# Nanobody edits against a DUF2845 domain-containing protein

The target is a DUF2845 domain-containing protein from Betaproteobacteria.

Target sequence: MKTLCLIALFCSSTMAFADSMRCEQSLVSTGDPLFMAQEKCGPPSDKREYSVPATYTNRHGKTVVDPNKRAAEHQVWTYNFGPNRLMVRINAINNKIEQIETLGYGK

Starting nanobody, numbered sequentially along the chain: QVQLQESGGGLVQAGGSLRLSCAASGSTDGIRYMGWYRQAPGKQREFVAISGTTFTEVAGSVKGRFTISRDNAKNTVYLQMNSLEPEDTAVYYCNVFRRRRDYWGQGTQVTVSA

The two are predicted to dock like this:
């Protein structure tokens, strides 16, 4: 019975990376500037932003903030296209789309 | 419907320059942006530069070497490519976004020899 928890491992694979997100007659792809998603697909259903400081490993093996480099600006945009289409999450760093994820069906 | 005519590709030695042009014709009202993508053999097509109504963006890998400009009266976008490197070798595609639809050129080959 517990060995059948392989079903749970397959549930973790329901999230998939995609090369692009389709909006009508156009595509937004990884590598594109983030504002292209707004131009092609309109505003997302949800936006979140956060900064990640640049870091390096010092001579003692510890990760420390690098004061000579700018923080990376992350944006996470979620598109809810309604119940008949999978939602899409766009992860961008410094205005560049790094990852497009398909999520569960929208609402 | 939009038709795109690309020109300016070719063979150039590393360190050289090329200028690509793309003229849009046909139904050109409502163009939101014009730009360039490229595709090297065995790689995915990648963003190079766009000139939009509210912004201009150049890919980080070519920033400082490539400059995009646009002549709105001629519906023409230009890509000035300086300090070319062998890794810039690719087919370069013009892209136009008009009225929620992408249009693509046929591509022009750029080859940078060492």
């Amino acid at each position: 019975m517990k060995t059948l928890c392989l079903i749970a491992l397959f549930c973790s694979s329901t999230m998939a990376f995609a090369d692009s997100m389709r909006c009508e007659q156009s595509l937004v792809s990884t590598g594109d500037p983030l504002f292209m998603a707004q131009e092609k697909c309109g505003p997302p259903s949800d936006k979140r932003e956060y900064s990640v400081p640049a870091t390096y490993t010092n001579r003692h093996g510890k990760t420390v903030v690098d004061p000579n480099k700018r923080a990376a600006e992350h944006q996470v945009w979620t598109y809810n296209f309604g119940p008949n289409r999978l939602m899409v999450r766009i992860n961008a760093i410094n205005n560049k789309i790094e990852q497009i994820e398909t999520l569960g069906y929208g609402k | 419907q939009v038709q795109l005519q690309e020109s300016g590709g070719g063979l150039v030695q590393a360190g050289g320059s090329l200028r690509l042009s793309c003229a849009a014709s046909g139904s050109t009202d409502g163009i939101r942006y014009m730009g360039w993508y490229r595709q090297a053999p065995g790689k995915q097509r990648e963003f190079v530069a766009i000139s939009g109504t509210t912004f201009t963006e150049v890919a980080g890998s070519v920033k400082g070497r490539f400059t995009i400009s646009r002549d709105n009266a001629k519906n023409t976008v230009y890509l000035q490519m300086n300090s070319l490197e062998p890794e810039d070798t690719a087919v370069y595609y013009c892209n136009v976004f008009r009225r929620r639809r992408d249009y693509w050129g046929q591509g022009t080959q750029v080859t940078v020899s060492a």

Every structure and binding outcome here is a computer prediction rather than a measurement.

## CDR1 and CDR3 at the target's helix and strand

Should Tyr33→Trp/Asp102→Ile be adopted, the binder is predicted to hold the target far more weakly. In the parent sequence, CDR1's Tyr33 lies against target Met36 and Lys40 and hydrogen-bonds to that lysine, while CDR3's Asp102 touches target Ser26 and forms a salt bridge with the same lysine. The candidate alters both of these partners of Lys40 and has no reliable binding geometry, so I can't divide the blame.

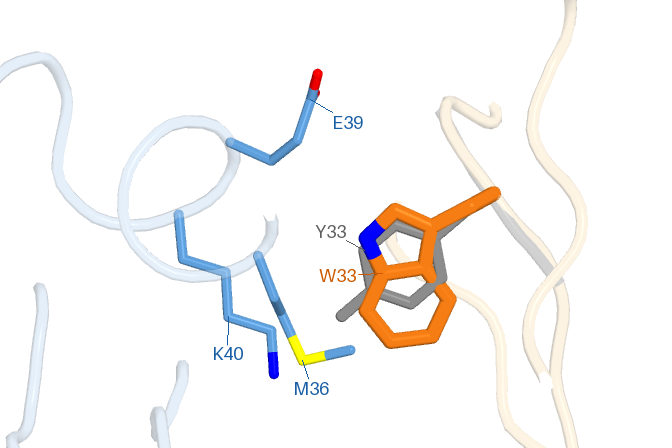
Tyr33→Trp laid onto the parent's pose, with the old side chain gray, the new one orange, and target Met36, Glu39 and Lys40 blue. The close-ups each come from a single predicted structure, whose polar contacts are dashed; the discussion ignores those that don't recur across predictions.

With Arg32→Lys, the candidate is expected to bind about as well as the parent sequence. Either CDR1 side chain makes a salt bridge with target Glu39, suggesting that the charge matters more than the group carrying it. We keep the arginine.

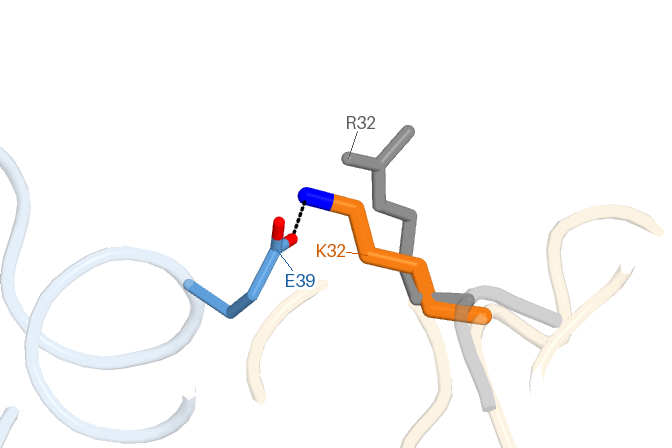
Arg32→Lys beside target Glu39.

The next edit is Arg101→Thr, and the predicted hold is neither tighter nor looser. CDR3's Arg101 rests against target Gln25, whereas threonine finds no lasting partner. That side-chain contact seems dispensable, but nothing is gained and the parent stands.

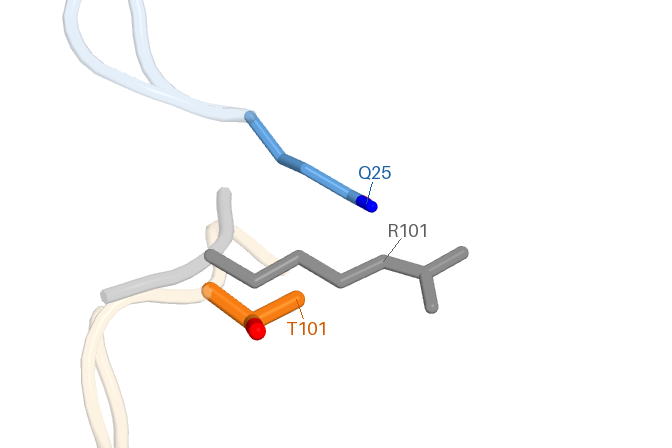
Arg101→Thr beside target Gln25.

For Phe97→Leu/Asp102→Glu, the predicted call is no difference. In CDR3, leucine keeps the phenylalanine's contacts with target Glu39 and Lys40 but loses Ser26. Glu102 preserves the Lys40 salt bridge and the Ser26 contact, and adds hydrogen bonds to the backbone of target Gln25 and Leu27. A longer acid appears acceptable, though gains and losses could be cancelling. Neither edit is kept.

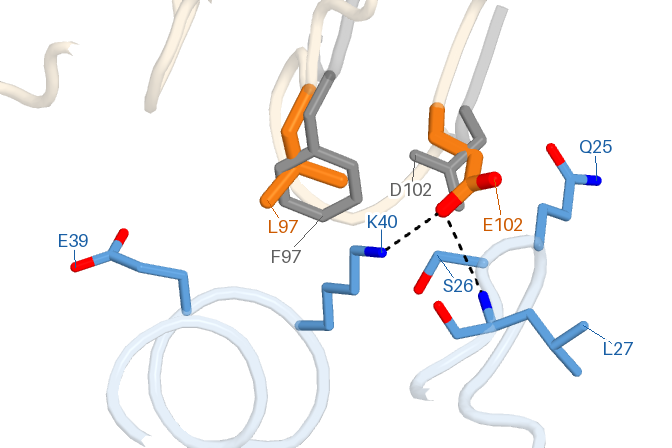
Phe97→Leu/Asp102→Glu with target Gln25, Ser26, Leu27, Glu39 and Lys40.

If we make Thr54→Asn, the target is predicted to be held equally tightly. Neither residue at this CDR2 position stays in contact with the target, which probably explains why the swap matters so little. Thr54 remains.

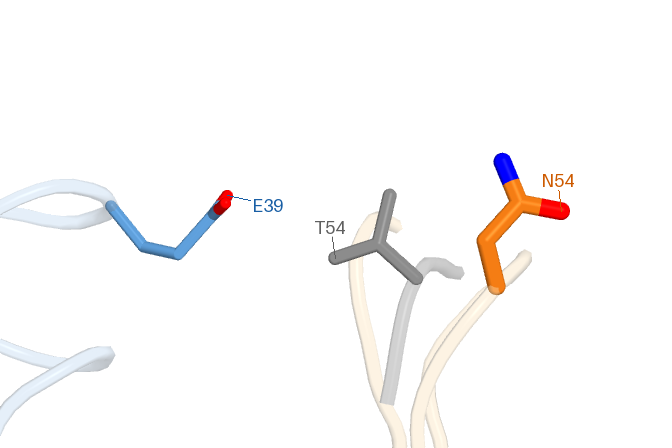
Thr54→Asn with target Glu39.

With Tyr33→Asp/Arg101→Met, expected binding falls far below that of the parent sequence, and no convincing complex emerges. The binder gives up the ring lying against target Met36 and Lys40, along with the arginine against Gln25. Since threonine is tolerated at 101, I suspect the aspartate, which puts a negative charge near target Met36 and Glu39, but it isn't tested alone.

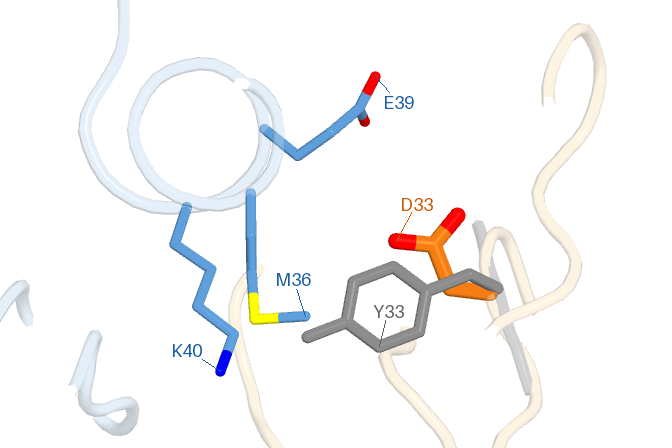
Tyr33→Asp laid onto the parent's pose, with target Met36, Glu39 and Lys40.

Taken by itself, Asp102→Phe makes the predicted hold far looser. Phenylalanine cannot replace the salt bridge to target Lys40, it brings a bulky ring to the polar spot beside Ser26, and the binder no longer settles into a dependable position. Given that the glutamate candidate holds up, I infer that this site needs an acid.

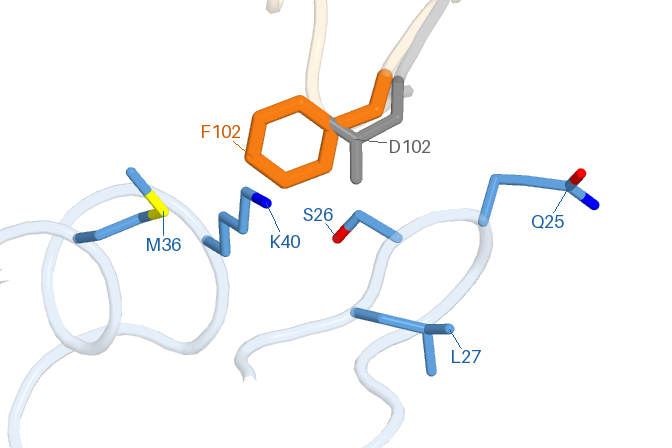
Asp102→Phe laid onto the parent's pose, with target Gln25, Ser26, Leu27, Met36 and Lys40.

## CDR2 near target Phe35, and the neighbouring loops

For Thr53→Gly/Phe55→Arg, the prediction is better binding. In CDR2, Phe55 touches target Phe35 and Glu39, while Arg55 keeps only Phe35; position 53 has no stable contact before or after. Binder Tyr33 trades its Lys40 hydrogen bond for packing against Phe35 and Glu39, and Asp102 gains a backbone hydrogen bond with target Gln25. Glycine may let the loop reseat, or arginine may suit the aromatic neighbour, but the two effects aren't separated. This candidate becomes the parent sequence.

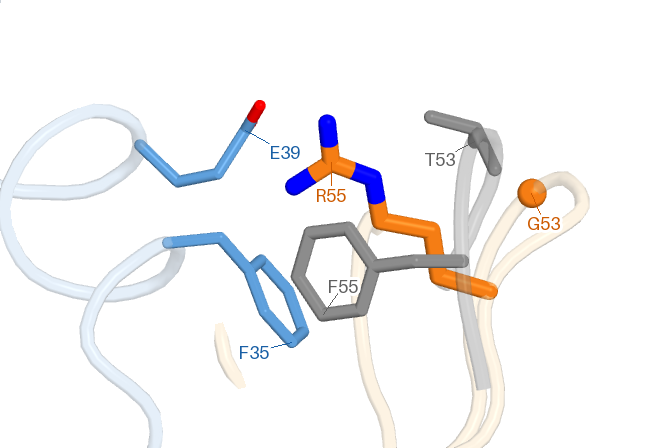
Thr53→Gly/Phe55→Arg with target Phe35 and Glu39.

Should Arg55→Met follow, the target is expected to be held just as tightly. Methionine also lies against target Phe35, although binder Tyr33 loses touch with Met36. A long, flexible side chain seems sufficient at 55, charged or not. Arg55 stays.

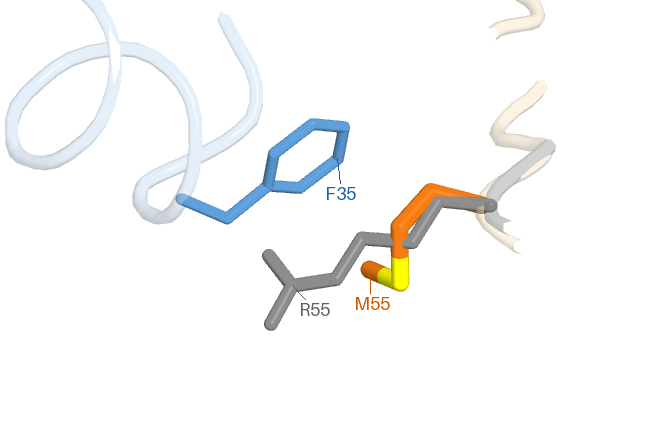
Arg55→Met beside target Phe35.

With Tyr33→Asn/Asp102→Arg, the candidate is predicted to bind far less well than the parent sequence, and its placement is uncertain. Asparagine offers little to cover target Phe35, Met36 and Glu39 as Tyr33 does. Asp102, which now bonds to the backbone of target Gln25 and Leu27 as well as pairing with Lys40, becomes a positive charge that would probably repel that lysine. Either edit could be costly.

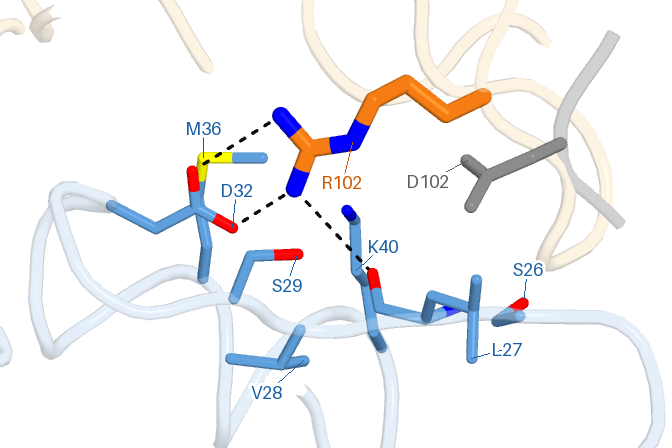
Asp102→Arg with target Ser26, Leu27, Asp32, Met36 and Lys40 among the residues drawn.

Next comes Arg55→Phe/Arg98→Lys, which loosens the predicted hold. The restored phenylalanine touches target Phe35 just as arginine does, and CDR3 position 98 makes no sustained contact either way, so the contacts don't explain the loss. It fits a preference for flexibility at 55, but Lys98 could also be responsible.

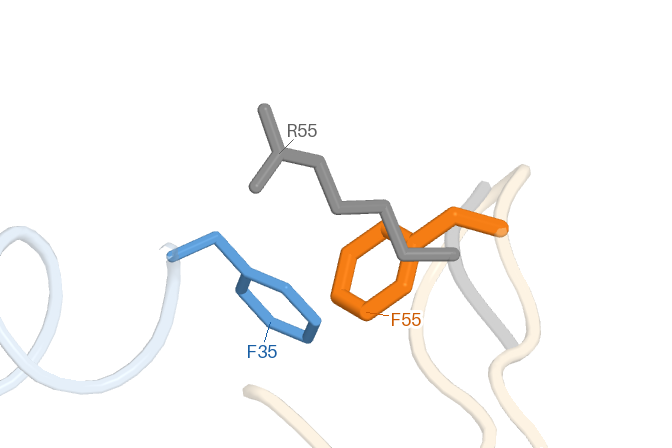
Arg55→Phe beside target Phe35.

## CDR3 along the strand, CDR1 and CDR2 along the helix

For Arg100→Phe/Arg101→Pro, the computed verdict is worse. Phe100 still lies against target Glu24 but cannot make the arginine's salt bridge, and Pro101 only grazes target Gln25. Other contacts shift both ways, with binder Phe97 leaving Ser26 and reaching Met36. The lost charges may matter, or proline may distort the backbone just ahead of Asp102. The parent is retained.

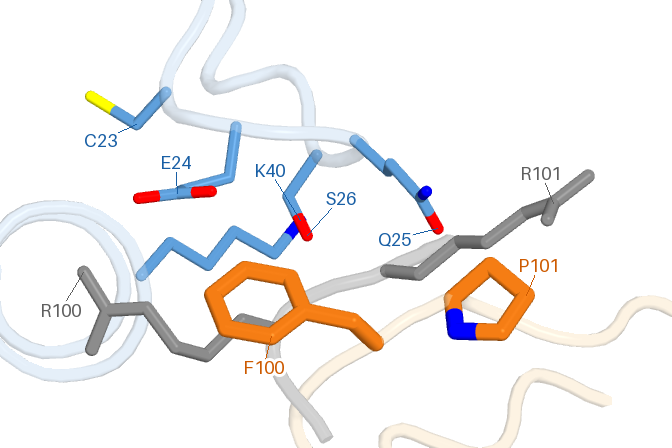
Arg100→Phe/Arg101→Pro with target Cys23, Glu24, Gln25, Ser26 and Lys40.

If Asp29→Pro/Glu57→Val is adopted, the target is predicted to be held more tightly. In CDR2, valine keeps the glutamate's contacts with target Pro33 and Phe35, plausibly a better match for those nonpolar rings than a charged group. Binder Ile50 also reaches Phe35, and Tyr33 gains a hydrogen bond to target Glu39. Neither residue at CDR1 position 29 engages the target, but proline could contribute by stiffening the loop. Both edits enter the parent sequence.

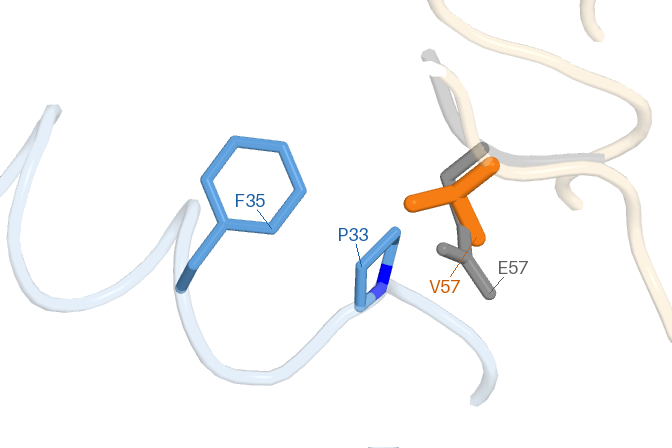
Glu57→Val with target Pro33 and Phe35.

With Val57→Trp/Asp102→Val, predicted binding sits far below that of the parent sequence, with no trustworthy docking arrangement. Tryptophan might crowd target Pro33 and Phe35, but Val102 also removes the acid that pairs with Lys40 and bonds to the Leu27 backbone. That loss could be enough, so we learn little about size at 57.

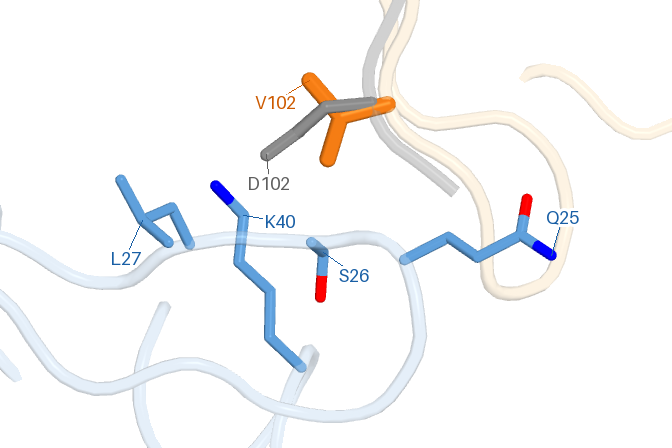
Asp102→Val laid onto the parent's pose, with target Gln25, Ser26, Leu27 and Lys40.

The pair Arg100→Lys/Asp102→Arg gives a far looser predicted hold, and the complex is poorly defined. Lysine could in principle maintain the arginine's salt bridge to target Glu24. I therefore suspect the charge reversal facing target Lys40, in line with every other candidate lacking an acid at 102.

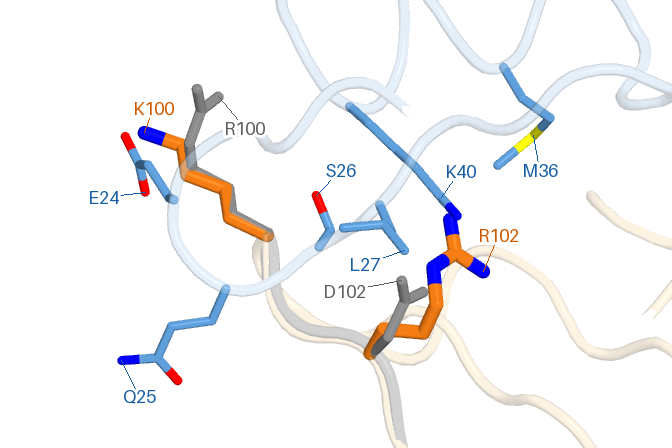
Arg100→Lys/Asp102→Arg laid onto the parent's pose, with target Glu24, Gln25, Ser26, Leu27, Met36 and Lys40.

For Arg32→Lys, now on the updated parent sequence, the predicted call is no difference. The salt bridge to target Glu39 again survives, so the tolerance holds in both backgrounds. Arg32 is kept.

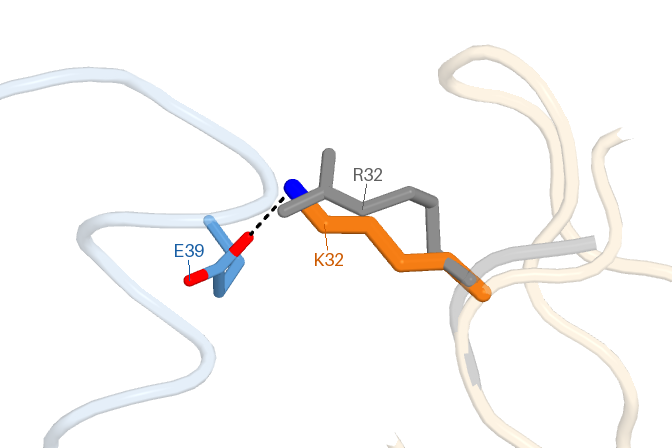
Arg32→Lys in the updated parent, beside target Glu39.

Should we take Arg101→Gly, the target is expected to be held more weakly. Arg101 here both touches and hydrogen-bonds to target Gln25, while glycine merely brushes Gln25 and Ser26. Binder Tyr33 also loses its bond to Glu39. Because threonine is tolerated in the earlier background without that Gln25 contact, glycine's extra backbone freedom may be the larger problem. Arg101 remains.

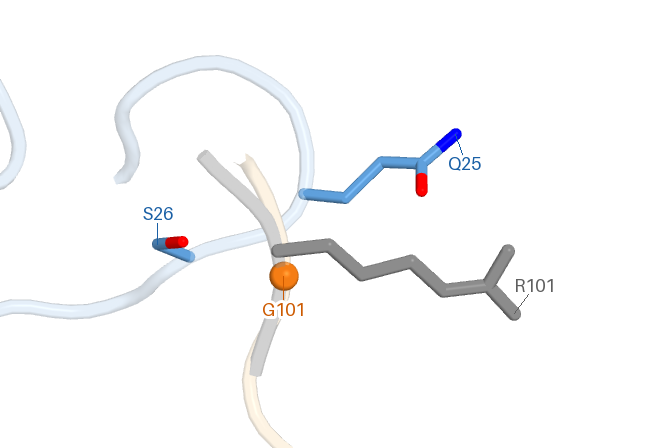
Arg101→Gly with target Gln25 and Ser26.

With Tyr33→Leu, the candidate is predicted to bind better than the parent sequence. Leucine keeps the tyrosine's packing against target Phe35, Met36 and Glu39 without its hydrogen bond, so a compact nonpolar side chain seems to fit this helix face better. Binder Arg100 exchanges its Glu24 salt bridge for a backbone hydrogen bond with target Gln25, and framework Gln44 lets go of target Asp19, suggesting that neither lost interaction is essential. This edit is carried forward.

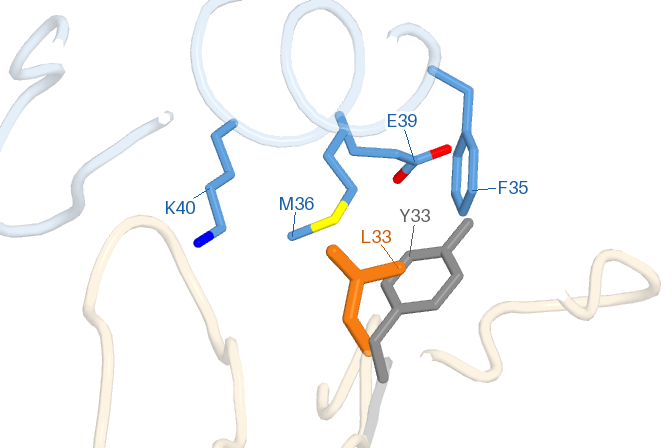
Tyr33→Leu with target Phe35, Met36, Glu39 and Lys40.

## What this target wants

The best design carries Asp29→Pro/Tyr33→Leu/Thr53→Gly/Phe55→Arg/Glu57→Val. It is predicted to bind far better than the starting nanobody, with a confidently modelled interface.

Final sequence: QVQLQESGGGLVQAGGSLRLSCAASGSTPGIRLMGWYRQAPGKQREFVAISGGTRTVVAGSVKGRFTISRDNAKNTVYLQMNSLEPEDTAVYYCNVFRRRRDYWGQGTQVTVSA

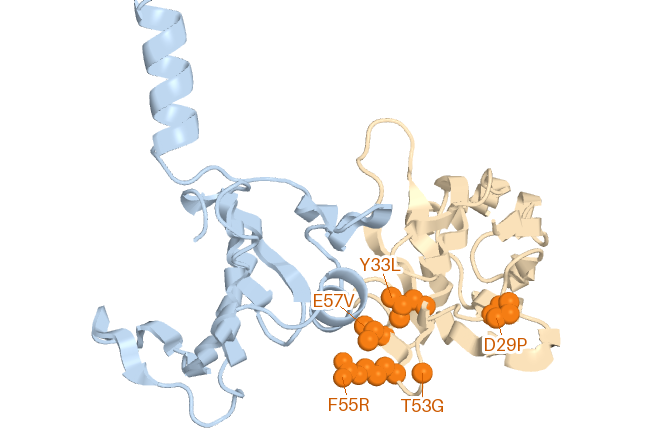
The final complex, with the target pale blue, the binder pale orange and the side chains that differ from the start as orange spheres.

Above all, the predictions favor an acid at binder position 102, aspartate or apparently glutamate, to pair with target Lys40 and bond to the strand backbone at Leu27. Arg100 and Arg101 lie along target Glu24 and Gln25, and Phe97 spans Ser26, Glu39 and Lys40. At binder position 32, either arginine or lysine serves target Glu39.

Over target Pro33, Phe35 and Met36, they favor mostly nonpolar cover: leucine at binder position 33, valine at 57, and a long, flexible arginine or methionine at 55. Leu33 is an isolated gain, whereas Val57 arrives with Pro29 and Arg55 with Gly53. Binder Ile50 and framework Phe47 complete that cover, and framework Tyr37 hydrogen-bonds to target Asp32, though none of these three is varied.

The predictions argue most strongly against a hydrophobic or positive residue at binder position 102, and also against glycine at 101. Proline at 101 and small polar residues at 33 are best avoided too, with the caveat that they appear only alongside other edits.